Q: A histidine on a helix near the C-terminus marks the site on this target, an acyltransferase from Lactobacillaceae. The target sequence is: MINLGTNGPPTKHDINSVLKTVGSKRQIFWINTRVPRHWQNTTNRLISQTAKKHANVHVVNWYRASKGHAGWFASDRVHVDLTGAIHYTHTLAAEIAKDLN

The binder is a nanobody, which starts as: QVQLVESGGGLVQAGGSLRLSCTASGYTFSKYDHAWYRQAPGKERELVAAISEGGIASYADSVKGRFTISRDNTKNTVSLQMDSLKPEDTAVYYCNALNIDYDEDSFEMFWGQGTQVTVSS

What kind of evidence do we have?

A: Every structure and binding outcome here is computed rather than measured. All changes are in the binder, and numbering runs sequentially along each chain, without an antibody scheme.

Q: The first trial is A35→S, in CDR1. Does it strengthen or weaken the complex?

A: It is predicted to weaken it. Neither version can be placed reliably on the target, so no contacts explain why. The starting design remains the running best.

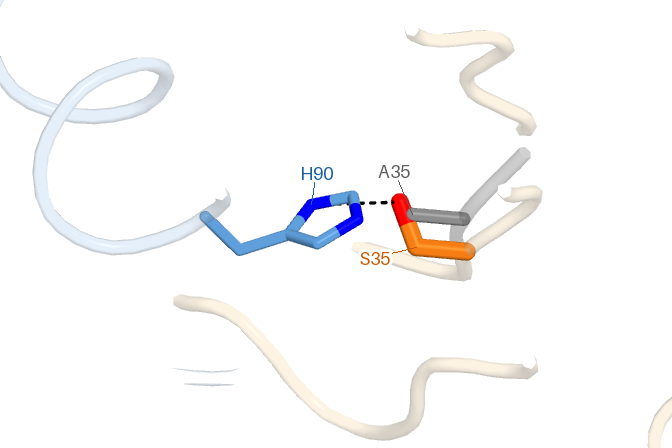
A35→S near target H90, with the old side chain in gray, the new one in orange and the target's residues in blue. The close-ups each come from a single predicted structure, whose polar contacts are dashed; the text follows the consensus of the predictions, so the two can differ.

Q: After Y59→S in CDR2, with N96→H and N99→K in CDR3, how well does the nanobody bind?

A: Probably far better than before. It now takes a defined position, with H96 grazing target H90 and A93, S59 brushing target H87, and K99 making no lasting contact. Such light contacts hardly explain the gain, and no change can be credited alone. All three enter the running best.

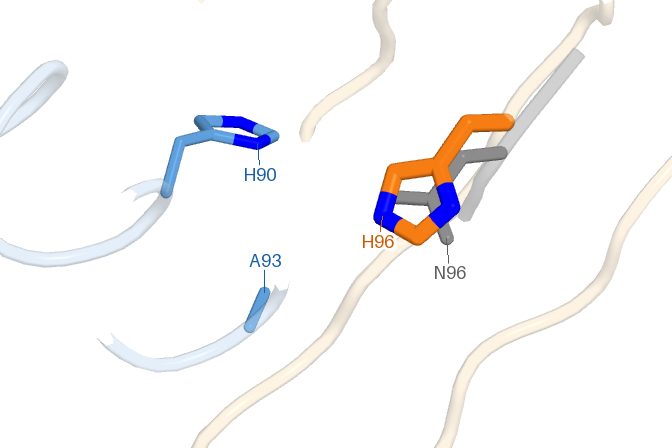
N96→H beside target H90 and A93.

Q: Which way do S52→N in CDR2 and L98→Y in CDR3 shift affinity?

A: Downward; affinity likely drops sharply. In the running best, S52 rests against target I86, and L98 against target T89, H90 and A93. The variant has no dependable placement. A tyrosine ring may be too bulky so close to the helix, though N52 could also be responsible. Neither is kept.

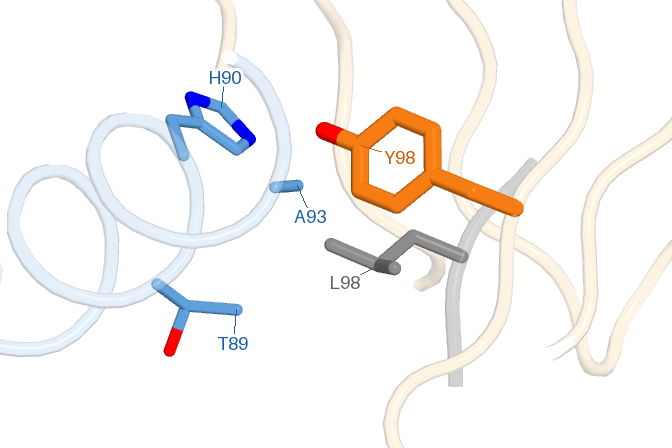
L98→Y with target T89, H90 and A93.

Q: Do E53→S in CDR2 and F107→Y in CDR3 strengthen or weaken the complex?

A: They strengthen the modelled complex, and both carry forward. Position 53 has no persistent contact before or after, and either ring at 107 lies against target I96. Removing a negative charge or adding a hydroxyl to the ring might help, but these contacts do not reveal the cause.

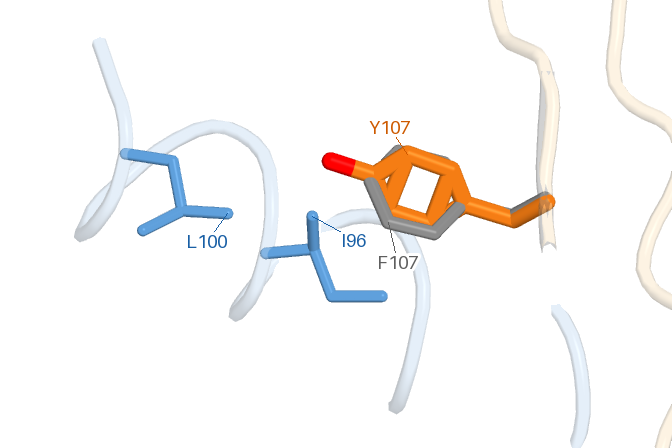
F107→Y alongside target I96 and L100.

Q: How well does it bind after S59→L alone?

A: Probably less well, so serine stays. Its light touch on target H87 disappears with leucine, and elsewhere binder E44 loses its salt bridge to target K98. The larger, greasy side chain finds no partner and may nudge the binder out of position.

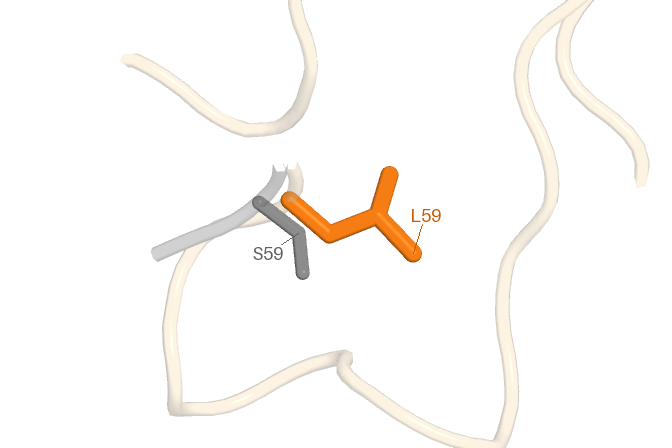
S59→L, with no target residue near enough to be drawn.

Q: Predict the direction in which S59→I, L98→F and Y107→W shift affinity.

A: Steeply downward, most likely. The running best has S59 just reaching target H87, L98 on target A93 and Y107 on target I96, whereas the variant finds no clear binding position. Every replacement is larger, so crowding is plausible, though it cannot be pinned on one position. The set is dropped.

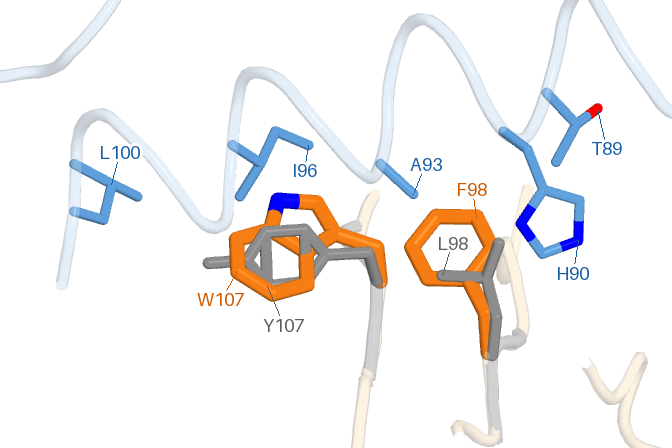
L98→F and Y107→W laid onto the earlier design's pose, with target T89, H90, A93, I96 and L100.

Q: Is the complex stronger or weaker with Y102→P, Y107→L and M109→F, all in CDR3?

A: Much weaker, by prediction, and the running best stands. Y102 nestles against target M1, Y88 and L92 and hydrogen-bonds to target T89. Y107 meets target I96, and M109 spans target A93 and I96. Afterward the binder's placement is uncertain. Proline removes the aromatic ring and hydroxyl and constrains the loop, which could be costly, but the other changes may contribute.

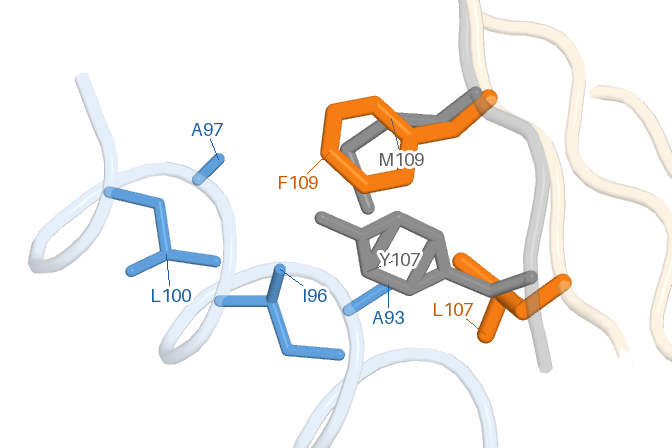
M109→F and Y107→L overlaid on the earlier pose, near target A93, I96, A97 and L100.

Q: After S58→E in CDR2, how well does it bind?

A: Probably less well than before. S58 touches and hydrogen-bonds to target H87. Glutamate keeps that, reaches target T83 and I86, and adds a hydrogen bond to T83. Over in CDR3, however, D105 loses its hydrogen bond to the backbone of target M1. The local gain may come at the expense of the overall fit, or of stripping water from a charge. S58 stays.

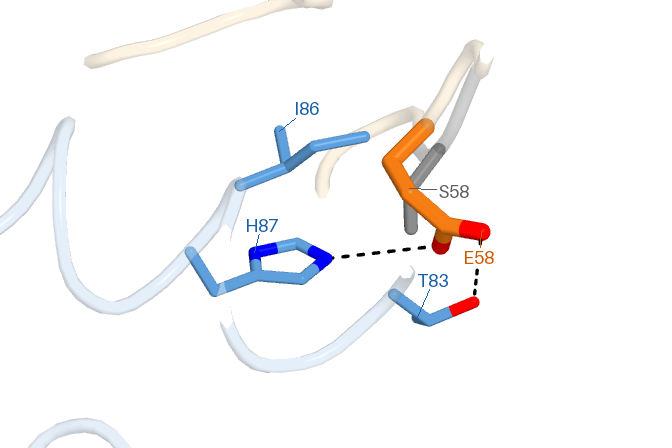
S58→E next to target T83, I86 and H87.

Q: Where does affinity go with I56→W in CDR2 and M109→K in CDR3?

A: It likely falls a long way, and neither is adopted. I56 covers target L82 and I86, and M109 covers target A93 and I96, all nonpolar; the variant has no trustworthy pose. Tryptophan may be oversized, and lysine brings a charge to a greasy patch, but this trial cannot separate those effects.

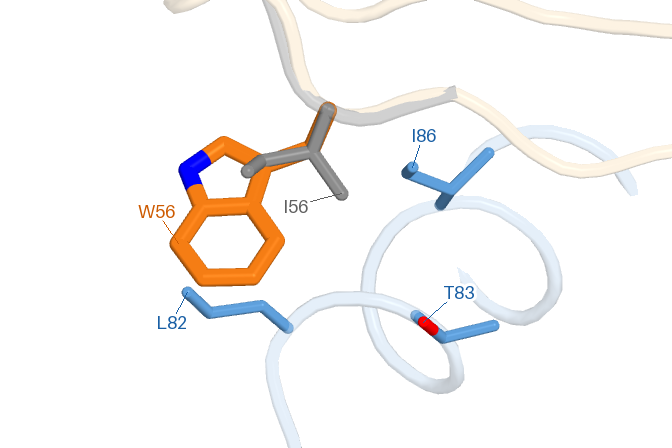
I56→W superimposed on the earlier pose, with target L82, T83 and I86.

Q: Do S59→N, L98→A and I100→L strengthen or weaken the complex?

A: They are expected to weaken it greatly. Beforehand, S59 skims target H87, L98 sits on target A93, and I100 in CDR3 fits against target T89 and L92. Afterward no convincing arrangement emerges. Alanine may leave a hollow, and leucine branches differently from isoleucine, though any of the changes could be at fault. The running best is unchanged.

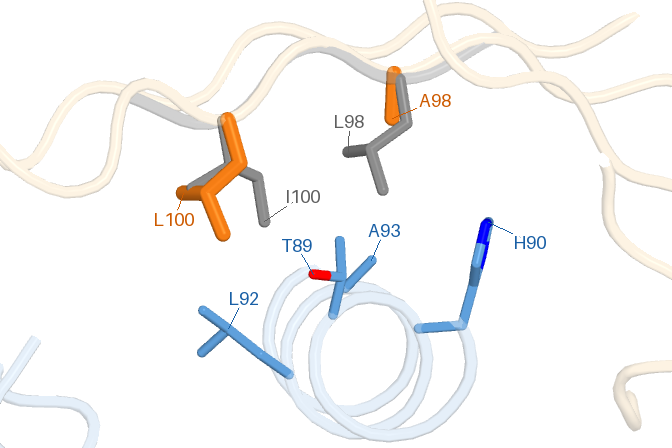
I100→L and L98→A placed on the earlier pose, beside target T89, H90, L92 and A93.

Q: How does binding fare after A35→M and S58→F?

A: Probably far worse, so both are discarded. A35 only just reaches target H90, while S58 hydrogen-bonds to target H87. The variant cannot be positioned with confidence. Phenylalanine cannot supply that hydrogen bond, and methionine may need more room than position 35 offers; either could matter.

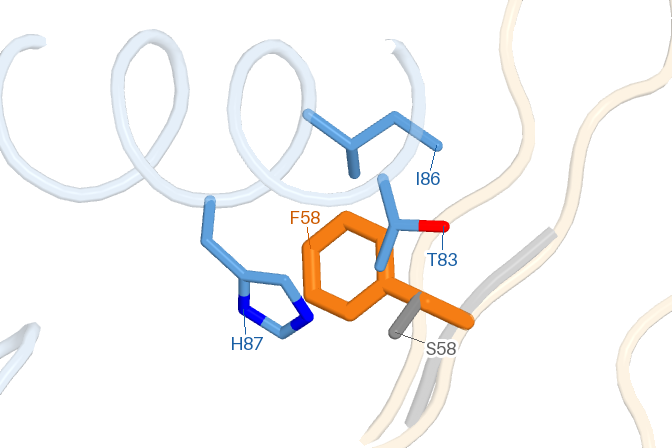
S58→F laid over the earlier pose, with target T83, I86 and H87.

Q: In which direction does A50→S, in CDR2, move affinity?

A: Downward; the predicted drop is large. The methyl group of A50 presses against target H90, and with serine the binder has no well-defined position. Since only a hydroxyl is added, the inference is a snug spot with no room or partner for a polar group. Alanine stays.

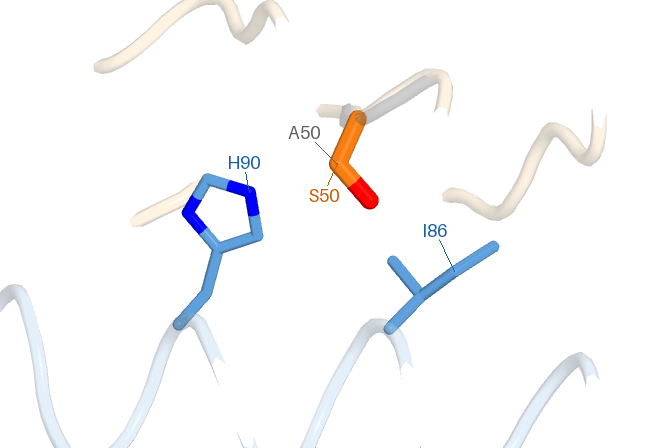
A50→S overlaid on the earlier pose, near target I86 and H90.

Q: Do I56→G and M109→L make the complex stronger or weaker?

A: Far weaker in the prediction, and neither is kept. I56 lies on target L82 and I86, and M109 on target A93 and I96, but the variant gives no reliable contacts to compare. Glycine removes a side chain and loosens the backbone, while branched leucine may fit less readily than flexible methionine. Their shares of the loss are unknown.

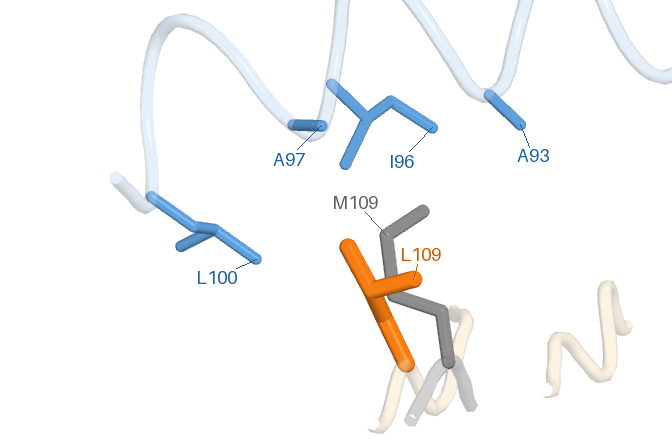
M109→L with target A93, I96, A97 and L100.

Q: After I56→V, S59→D and Y102→D, how well does it bind?

A: Probably much less well. V56 still meets target L82 and I86, and D59 still grazes target H87. But D102 holds none of the tyrosine's contacts with target M1, Y88, T89 and L92. Binder L98 also leaves target A93, and I100 leaves target T89 and L92. This suggests that Y102 helps seat CDR3, although its change is not isolated. The running best holds.

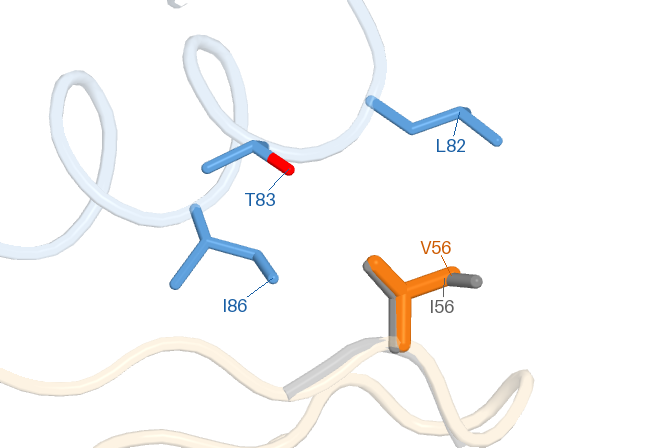
I56→V beside target L82, T83 and I86.

Q: Predict how I56→H shifts affinity.

A: Upward; affinity likely rises, and H56 joins the running best. Histidine preserves the packing against target L82 and I86 and adds a hydrogen bond to target T83, so its polar ring seems to suit this mixed patch. Binder S58 now touches target I86 as S52 lets go of it. Binder Y102 gains contact with target I2, and D105 hydrogen-bonds to that residue's backbone.

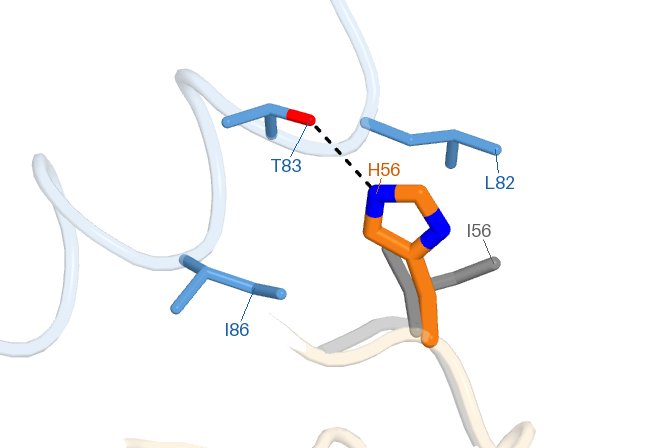
I56→H among target L82, T83 and I86.

Q: Do D33→G in CDR1, L98→R and Y107→F strengthen or weaken the complex?

A: They weaken the computed complex severely, and none is retained. D33 lightly touches target T89, L98 meets target A93, and Y107 meets target I96; the variant has no credible placement. Long, charged arginine looks ill-suited to packing against alanine, but a more flexible CDR1 or the lost hydroxyl at 107 may also count.

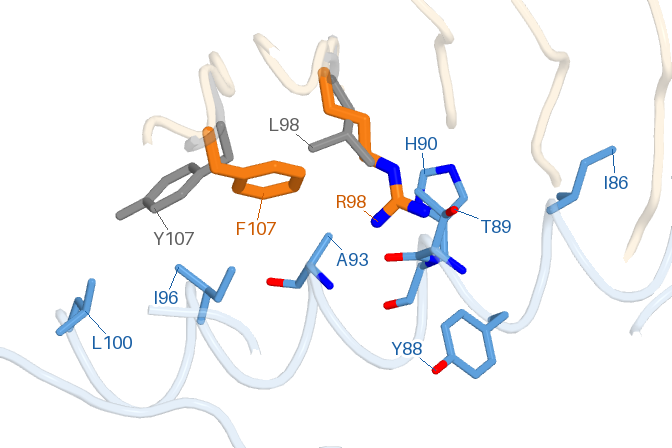
L98→R and Y107→F laid onto the earlier pose, with target residues including T89, H90, A93 and I96.

Q: Which design is best overall?

A: The one carrying E53→S, I56→H, Y59→S, N96→H, N99→K and F107→Y. It is predicted to bind far better than the start, with moderate confidence in its interface. Its sequence is: QVQLVESGGGLVQAGGSLRLSCTASGYTFSKYDHAWYRQAPGKERELVAAISSGGHASSADSVKGRFTISRDNTKNTVSLQMDSLKPEDTAVYYCHALKIDYDEDSYEMFWGQGTQVTVSS

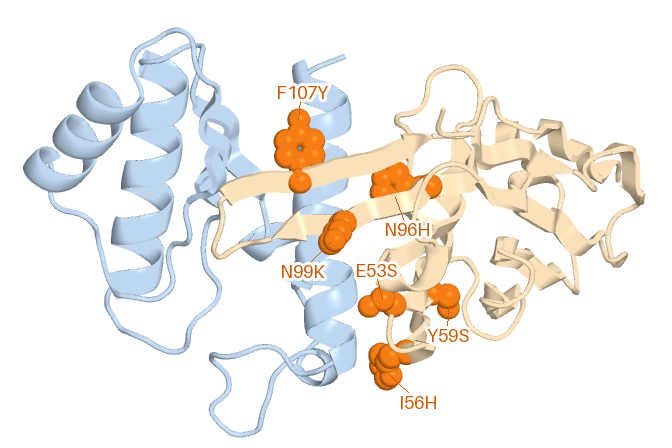
The whole final complex, with the target pale blue, the binder pale orange and side chains that differ from the start as orange spheres.

Q: What does this target want from a binder?

A: The predictions favor close nonpolar packing along its helix, supported by hydrogen bonds. In CDR3, that means aliphatic L98 on target A93, I100 on target T89 and L92, and flexible M109 and aromatic Y107 on target I96. Binder Y102 packs against target I2, Y88 and L92 while hydrogen-bonding to T89. Most of these preferences rest on grouped changes.

Single changes give clearer guidance in CDR2, favoring small, nonpolar A50 against target H90, a hydrogen-bonding ring at 56 by target T83, and compact serines at 58 and 59 near target H87.

The modelled framework takes part too. Binder Y37 hydrogen-bonds to target H90, which binder L47 also touches. D61 hydrogen-bonds to target H69, E44 pairs with the charge of target K98, and W111 rests on target A97.

The predictions argue against a hydroxyl at 50, glutamate at 58 and leucine at 59. More tentatively, they disfavor resizing L98, removing the ring of Y102, or putting charges against the helix's nonpolar face.